Editing a nanobody against PqqD

The target is the pyrroloquinoline quinone biosynthesis protein PqqD from Paracoccus sanguinis: MVPYLPRGVRLAADPVRDLRVLQAPERALQLDPVGEAILTSLDGRTLDEIVAELAARYDAPEAVILSDVAGFLDDLIARRMVFVRSA

The starting binder is a nanobody of 119 residues: QVQLQESGGGLVQAGGSLRLSCAASGSSISGFDLGWYRQAPGKLRELVAAISSGLSTEYADSVKGRFTISRDNAKNTVYLQMNSLKAEDTAVYYCNALYVSPDEELNYWGQGTQVTVSS

Backbone model:
Amino acid sequence: MVPYLPRGVRLAADPVRDLRVLQAPERALQLDPVGEAILTSLDGRTLDEIVAELAARYDAPEAVILSDVAGFLDDLIARRMVFVRSA
Amino acid sequence: QVQLQESGGGLVQAGGSLRLSCAASGSSISGFDLGWYRQAPGKLRELVAAISSGLSTEYADSVKGRFTISRDNAKNTVYLQMNSLKAEDTAVYYCNALYVSPDEELNYWGQGTQVTVSS
């Protein structure tokens, strides 16, 4: 399973507010550093590869990272700001 | 407030067909973008098919040519016709209704219906 940003959705900066956002045509979602790190990892990698890399980066168990990443992505999938395809 | 109820799931032999229905209640879905998603155990929910309020459709590559989404706004219902079913289509299928405007975002999910494709 490969999560990805659909057409029209992108990471962006709001330099006036010094914020990172996930930008869609009629809406934007403010991101914290963890959310930004997850969304920056959506570069063609599988969910398993993303979890392994983030677990190494944050020196945390893969099970904890998987739970956090899956929960974050599931919310965005429900908002149609992240899609999923087969690898 | 919209409530979505899926039906039509079940056990089917590979190569067979099913037709899923999603009946909406509480409000009209005519202005909504509608979709079918699926989720297998241990996986993320994936888009299967979507149909906009303007009747534009989109399909996952894995189902193109086999599945057809349609809507009947008079019956407040969205459908998924699934043909040539494969074992990899086994999942819980969820109906979704999304409305986005400058003033509001409304996003509704059904409870899901199980589709199991046996070989």
């Amino acid at each position: 399973m490969v999560p990805y940003l659909p057409r029209g959705v992108r990471l962006a900066a709001d330099p006036v507010r010094d914020l990172r956002v996930l930008q869609a045509p009629e809406r934007a979602l403010q991101l914290d550093p963890v959310g930004e790190a997850i969304l920056t990892s959506l570069d063609g990698r599988t969910l398993d590869e993303i979890v392994a890399e983030l677990a190494a980066r944050y020196d945390a168990p893969e099970a904890v990272i998987l739970s956090d990443v899956a929960g974050f992505l599931d919310d965005l999938i429900a908002r149609r700001m992240v899609f999923v395809r087969s690898a | 407030q919209v409530q979505l109820q899926e039906s039509g799931g079940g056990l089917v032999q590979a190569g067979g067909s099913l037709r899923l229905s999603c009946a909406a209640s509480g409000s009209s879905i005519s202005g909504f973008d509608l979709g079918w998603y699926r989720q297998a155990p241990g996986k993320l929910r994936e888009l299967v098919a979507a149909i906009s309020s303007g009747l534009s459709t989109e399909y996952a590559d894995s189902v193109k040519g086999r599945f057809t989404i349609s809507r009947d706004n008079a019956k407040n219902t969205v459908y998924l016709q699934m043909n040539s079913l494969k074992a990899e289509d086994t999942a819980v299928y969820y109906c979704n209704a999304l409305y986005v405007s400058p003033d509001e975002e409304l996003n509704y999910w059904g409870q899901g219906t199980q589709v199991t494709v046996s070989s």

The site centers on a helical stretch of the target that includes Asp74, Ile77 and Ala78, together with the loop residue Arg80 and the strand residues Arg27 and Phe83. The nanobody meets it with both its framework and its third binding loop, CDR3. Residues are numbered sequentially along each chain, without an antibody numbering scheme.

All structures and binding effects described here are computed, and none has been measured. Each mutant carries one edit to the binder and is compared with the incumbent, the best design up to that point.

The first mutant changes serine 56 to threonine in CDR2, where the serine has no lasting contact with the target. It scores about level with the starting design, which remains the incumbent. Thr56 makes no lasting contact either. Elsewhere, the binder's Glu105 settles against target Arg27 and its Trp109 hydrogen bonds to the backbone of target Ala78, while its Tyr37 stops packing against target Ile77.

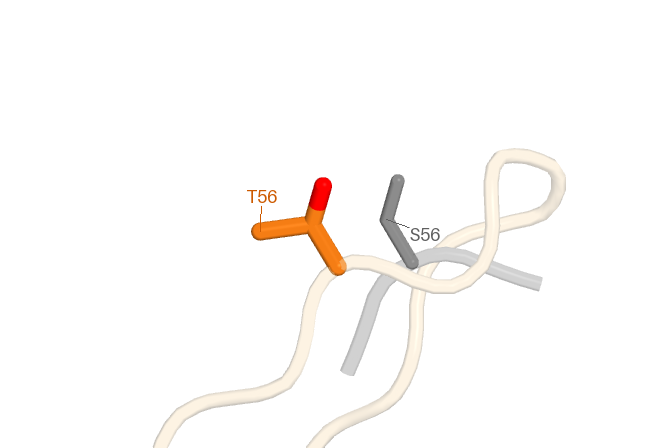
Serine 56 to threonine, with the old side chain gray and the new one orange; target residues, blue in these close-ups, are too distant to appear here. Dashes in these pictures mark polar contacts in a single prediction; the text follows the consensus of the predictions, so the two can differ.

In CDR3, Asn96 forms a hydrogen bond with target Arg80, and the next edit takes asparagine 96 to lysine. The predicted effect is strongly negative. The mutant yields no reliable model of the complex, so its contacts cannot be read. Lysine probably fails to replace the amide as a hydrogen bond acceptor, and it would bring a positive charge close to the arginine.

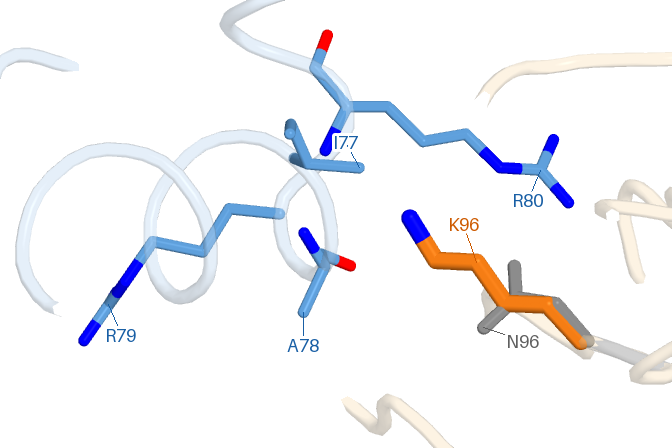
Asparagine 96 to lysine, laid onto the earlier design's pose, with target Ile77, Ala78, Arg79 and Arg80.

Valine 100 to aspartate alters a CDR3 residue that rests against target Arg27. This mutant scores far below the incumbent, and its placement on the target is uncertain. An acid beside an arginine can look attractive, but arginine also offers a hydrocarbon stem and a flat face, which may suit a nonpolar neighbor better.

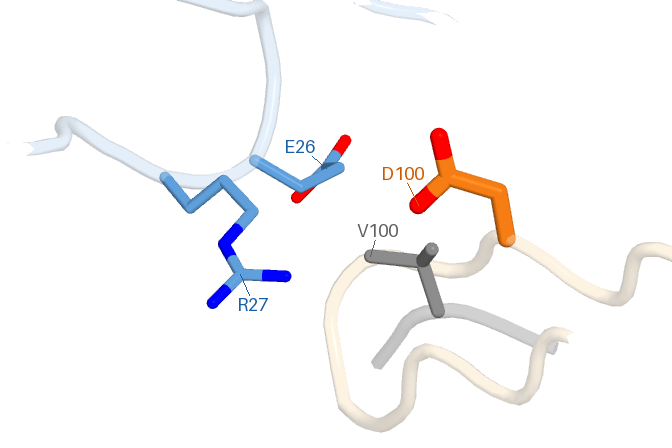
Valine 100 to aspartate, with target Glu26 and Arg27.

The CDR1 edit aspartate 33 to tryptophan replaces a residue that only grazes target Arg80. Predicted binding is essentially unchanged, and the edit is not kept. The tryptophan ring does lie against Arg80, but the binder's Tyr37 loses its hydrogen bond to that arginine. One interaction may simply be traded for another.

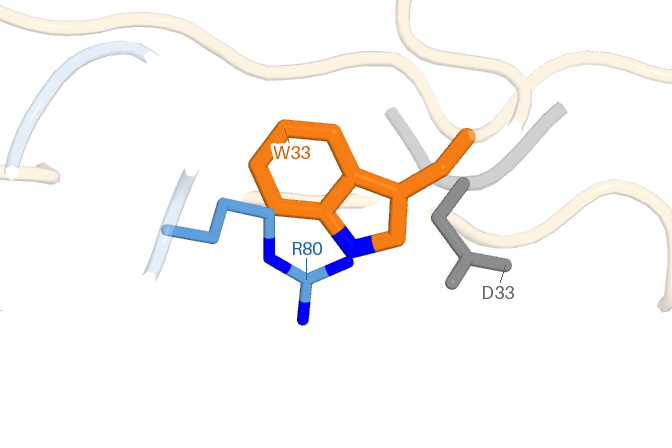
Aspartate 33 to tryptophan, with target Arg80.

Isoleucine 29 to valine trims a methyl group from a CDR1 residue with no persistent target contact. The mutant comes out behind in the prediction, with no dependable bound arrangement. The contacts do not explain this, though the isoleucine might help support the shape of its loop.

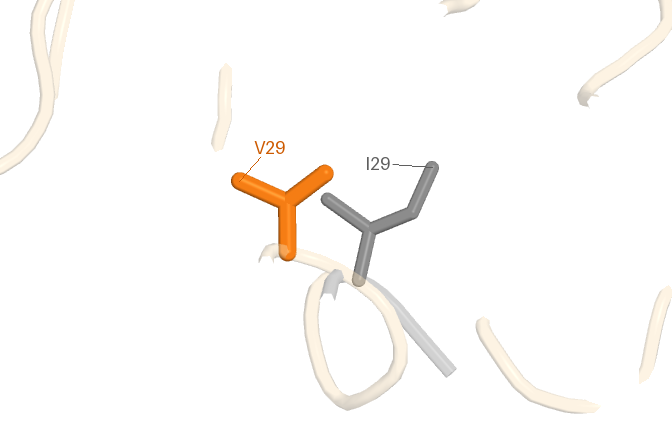
Isoleucine 29 to valine, with no target residue near enough to draw.

Glutamate 58 to glutamine removes a charge from a CDR2 residue that brushes target Phe83. The edit is predicted to boost binding, and this mutant becomes the incumbent. Gln58 touches Phe83 just as lightly, so no new contact accounts for the gain. A neutral amide may be easier to accommodate than a carboxylate at the edge of an aromatic surface.

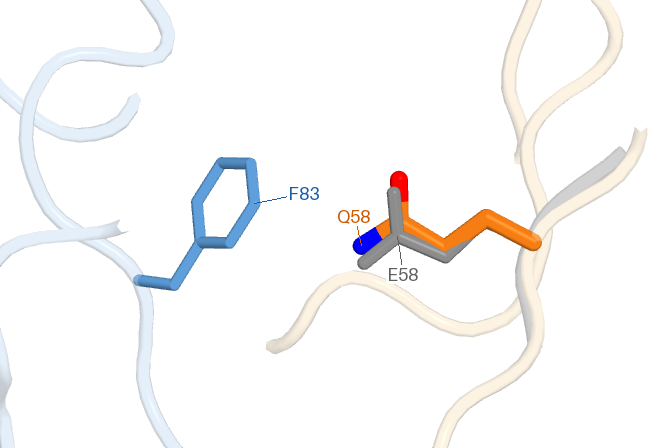
Glutamate 58 to glutamine, with target Phe83.

With Gln58 in place, phenylalanine 32 to tyrosine adds a hydroxyl to a CDR1 ring that does not steadily engage the target. The prediction shows no real difference, so the incumbent stays. Tyr32 also remains out of contact, apparently leaving its hydroxyl without a partner on the target.

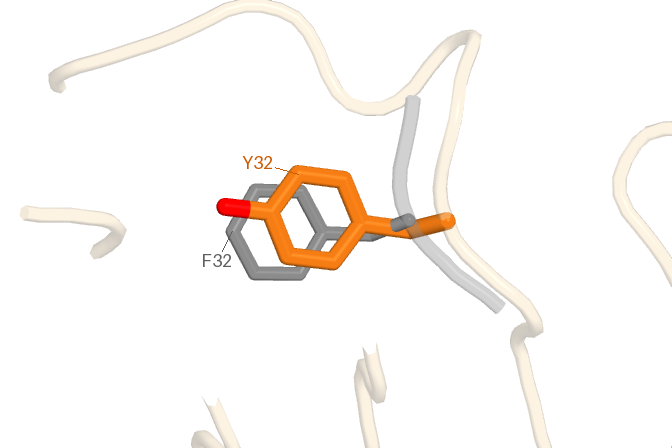
Phenylalanine 32 to tyrosine, with no target residue within drawing range.

Nearby in CDR1, serine 30 to isoleucine changes another residue without a regular target contact. The mutant and the incumbent score about the same, and the serine is retained. Ile30 finds no steady contact, and added hydrophobic bulk is unlikely to contribute when there is no target surface for it to cover.

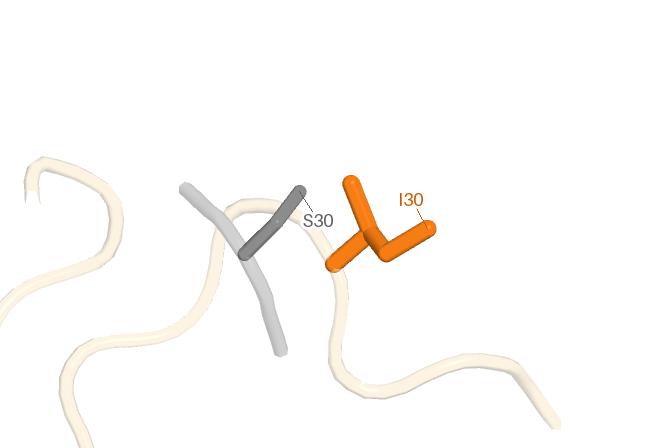
Serine 30 to isoleucine, with no target residue close enough to show.

Gly35, at the end of CDR1, lies just within reach of target Arg80. Changing glycine 35 to serine is expected to hurt binding. The serine makes only the same marginal contact, so the contacts offer no clear cause. Even a small side chain may crowd the space beside the arginine.

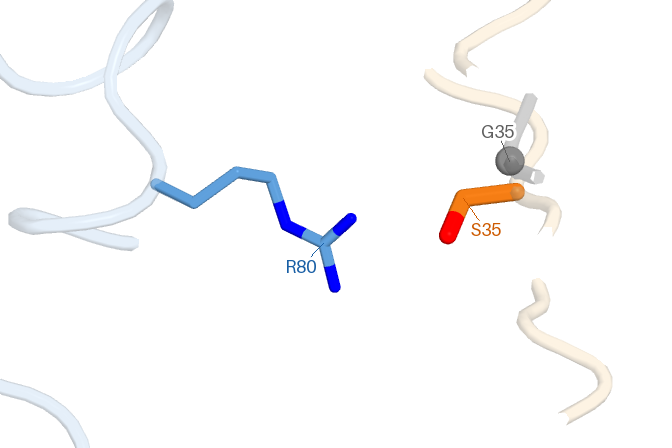
Glycine 35 to serine, with target Arg80.

Valine 100 to aspartate is now tried in the design carrying Gln58, where the valine still leans on target Arg27. It comes out far behind in the prediction, again without a trustworthy model of the complex. The same result in both backgrounds supports a need for nonpolar contact here. Target Glu26 is also nearby and might repel an acid.

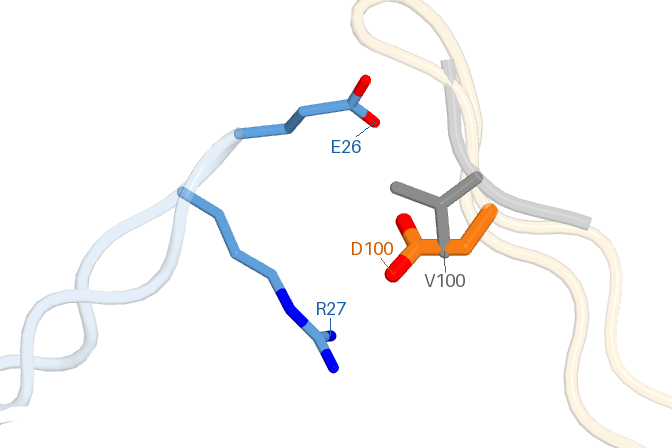
Valine 100 to aspartate, with target Glu26 and Arg27.

In the incumbent, Glu105 of CDR3 lies along target Arg27 and forms a salt bridge with it. The edit glutamate 105 to tryptophan is predicted to diminish binding sharply. No convincing bound pose emerges. Tryptophan can stack against arginine, but this edit changes both charge and size, and either could be responsible.

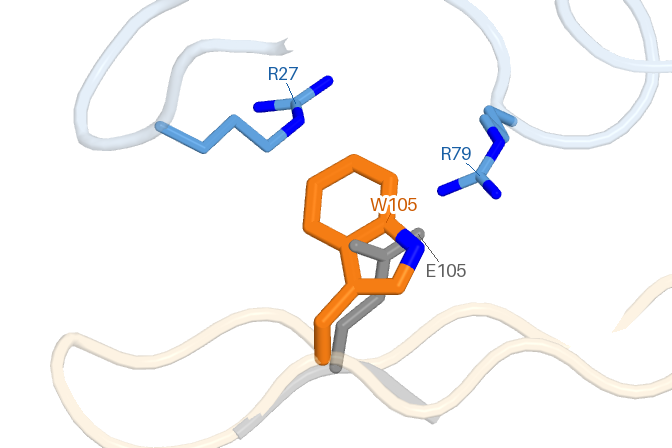
Glutamate 105 to tryptophan, with target Arg27 and Arg79.

Glutamate 105 to glutamine keeps nearly the same shape while neutralizing the partner of target Arg27. This mutant scores far below the incumbent and cannot be placed on the target with confidence. Since the size hardly changes, the negative charge is probably what matters most. The substitution that is favorable beside a phenylalanine at position 58 has the opposite predicted effect beside an arginine.

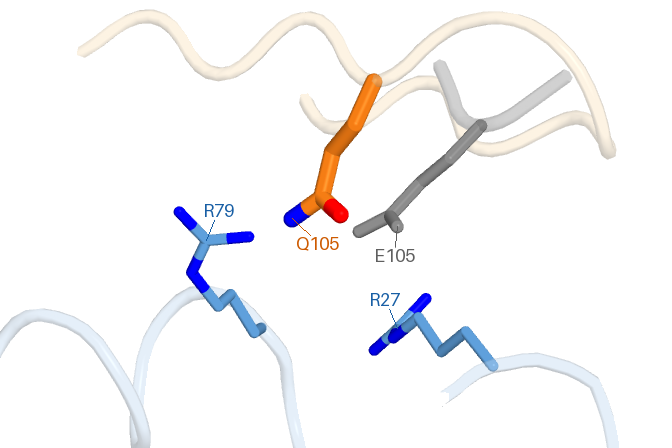
Glutamate 105 to glutamine, with target Arg27 and Arg79.

Glycine 35 to leucine puts a branched, nonpolar side chain where the binder only skims target Arg80. The predicted effect is negative and large, and the modelled complex is unreliable. This fits the idea of limited room, since leucine needs much more space than serine and costs more.

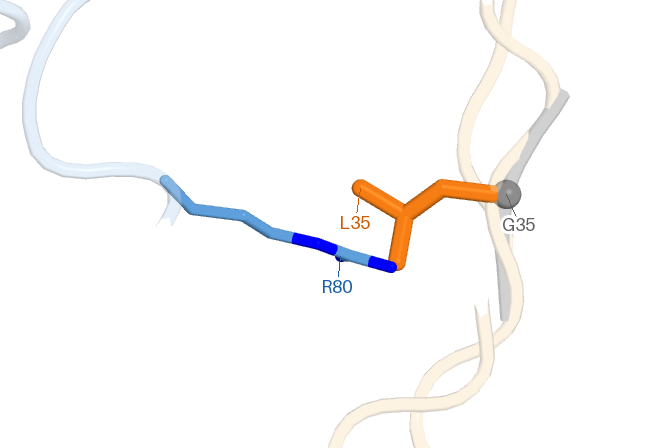
Glycine 35 to leucine, laid onto the earlier design's pose, with target Arg80.

Glutamate 105 to aspartate keeps the charge but shortens the side chain that packs and pairs with target Arg27. The mutant comes out behind in the prediction, though by less than the neutral replacements. Asp105 forms salt bridges with target Arg27 and Arg79, but no longer packs against Arg27. The backbone hydrogen bond between binder Asp33 and target Arg80 also goes, as does the contact of binder Leu47 with target Phe83. The shorter acid may reach its partners only at the expense of the fit elsewhere.

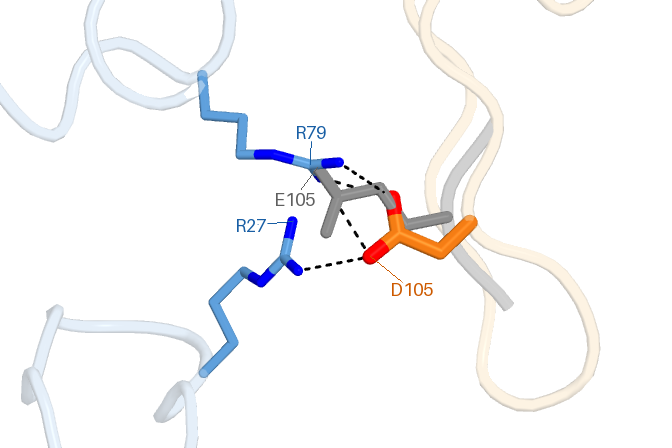
Glutamate 105 to aspartate, with the old binder laid onto the new pose, beside target Arg27 and Arg79.

Glycine 35 to glutamate introduces an acid at the position that lightly touches target Arg80. It scores below the incumbent. Glu35 does form a salt bridge with Arg80, but binder Asp33 loses its backbone hydrogen bond to that residue, and binder Tyr37 loses its packing against target Ile77. The charge pair may repay part of the cost of fitting a side chain here, which would explain why glutamate fares better than leucine.

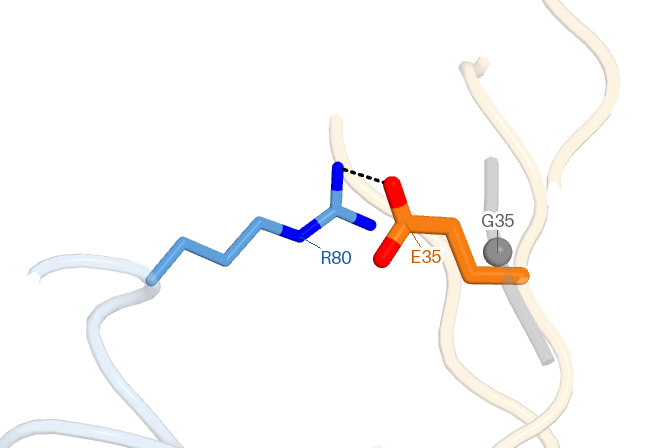
Glycine 35 to glutamate, with target Arg80.

In CDR2, alanine 50 to proline replaces a residue in slight contact with target Arg80. The edit is expected to help binding greatly, and the mutant takes over as the incumbent, carrying both Pro50 and Gln58. The proline itself still only grazes Arg80. However, binder Tyr37 trades its hydrogen bond to Arg80 for one to the backbone of target Ile77, and binder Glu105 adds a salt bridge to target Arg79. The backbone hydrogen bond between binder Asp33 and Arg80 is lost. Proline restricts the backbone and may seat the binder slightly differently, so the gain appears to be indirect.

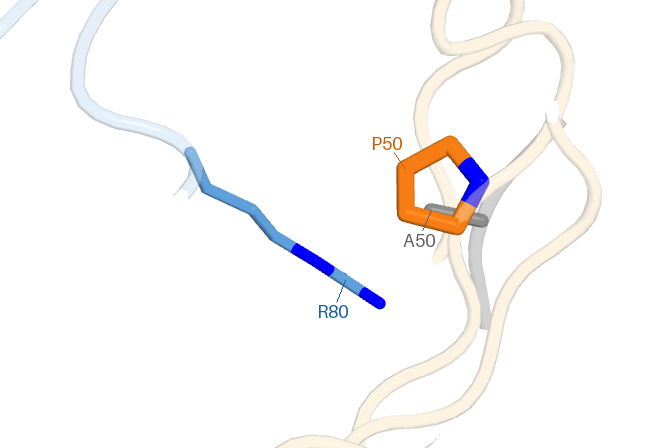
Alanine 50 to proline, with target Arg80.

Serine 101 to aspartate changes a CDR3 residue at the fringe of the interface, near target Glu26. Its predicted effect is neutral, and the edit is not carried forward. Asp101 has the same faint contact with Glu26. The like charges probably remain far enough apart, or exposed enough to water, to matter little.

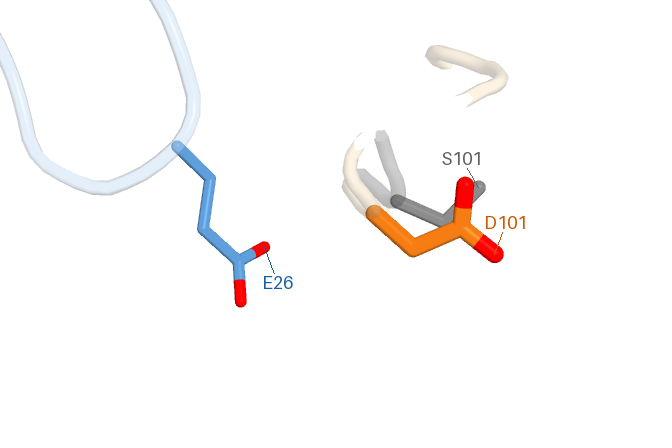
Serine 101 to aspartate, with target Glu26.

Glycine 35 to serine is next made alongside Pro50 and Gln58, with the glycine still in marginal contact with target Arg80. The mutant falls far behind the incumbent in the prediction. Ser35 now hydrogen bonds to Arg80, and binder Tyr37 returns to that arginine, giving up the backbone of target Ile77. Binder Val100 loses its contact with target Arg27, and binder Glu105 its salt bridge to target Arg79. The serine seems to undo the arrangement that comes with Pro50, at a cost its own hydrogen bond does not cover.

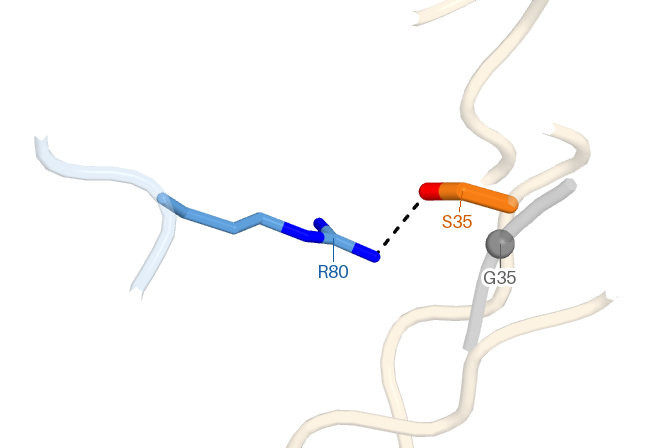
Glycine 35 to serine, with target Arg80.

The best design overall combines glutamate 58 to glutamine with alanine 50 to proline. It scores far above the starting nanobody, and its interface is predicted with confidence. Its sequence is: QVQLQESGGGLVQAGGSLRLSCAASGSSISGFDLGWYRQAPGKLRELVAPISSGLSTQYADSVKGRFTISRDNAKNTVYLQMNSLKAEDTAVYYCNALYVSPDEELNYWGQGTQVTVSS

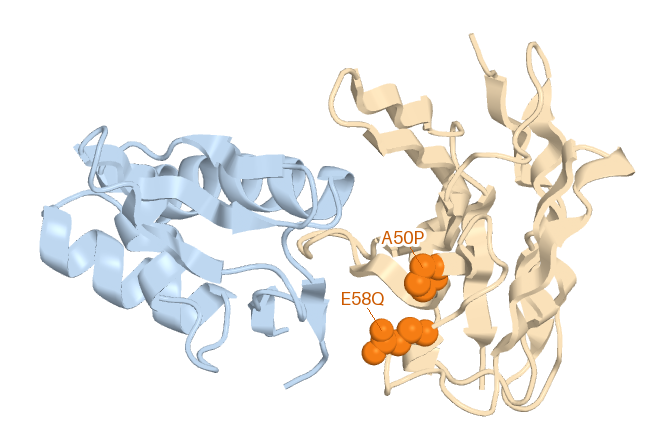
The whole final complex, with the target pale blue, the binder pale orange and the side chains that differ from the start as orange spheres.

Against this target, the predictions favor a binder that covers the nonpolar surface with its framework and meets the arginines with CDR3. The binder's Leu44 sits among target Met1, Leu47, Ala70, Leu73, Ile77 and Val84. The binder's own Leu47 covers target Phe83, its Tyr37 and Trp109 rest on target Ile77 and Ala78, and its Arg45 pairs with target Asp74. These framework positions are never edited, so their importance is inferred from contacts alone.

Around target Arg27 and Arg79, the predictions favor a nonpolar valine at binder position 100 and an acid of glutamate's length at 105. Target Arg80 is held by hydrogen bonds from the binder's Asn96 and Leu34 backbone, and by packing from its Leu98. Here the preferred residues are a neutral hydrogen bond acceptor at 96, glycine at 35 and proline at 50. Neutral glutamine is favored at 58, beside target Phe83.

The edits to avoid are lysine at 96, aspartate at 100, a neutral or shorter residue at 105, valine at 29 and, judging by those tried, any side chain at 35. The substitutions at 30, 32, 33, 56 and 101 make little predicted difference. A new hydrogen bond or salt bridge to one of this target's arginines is not enough by itself, and should be weighed against the contacts it displaces.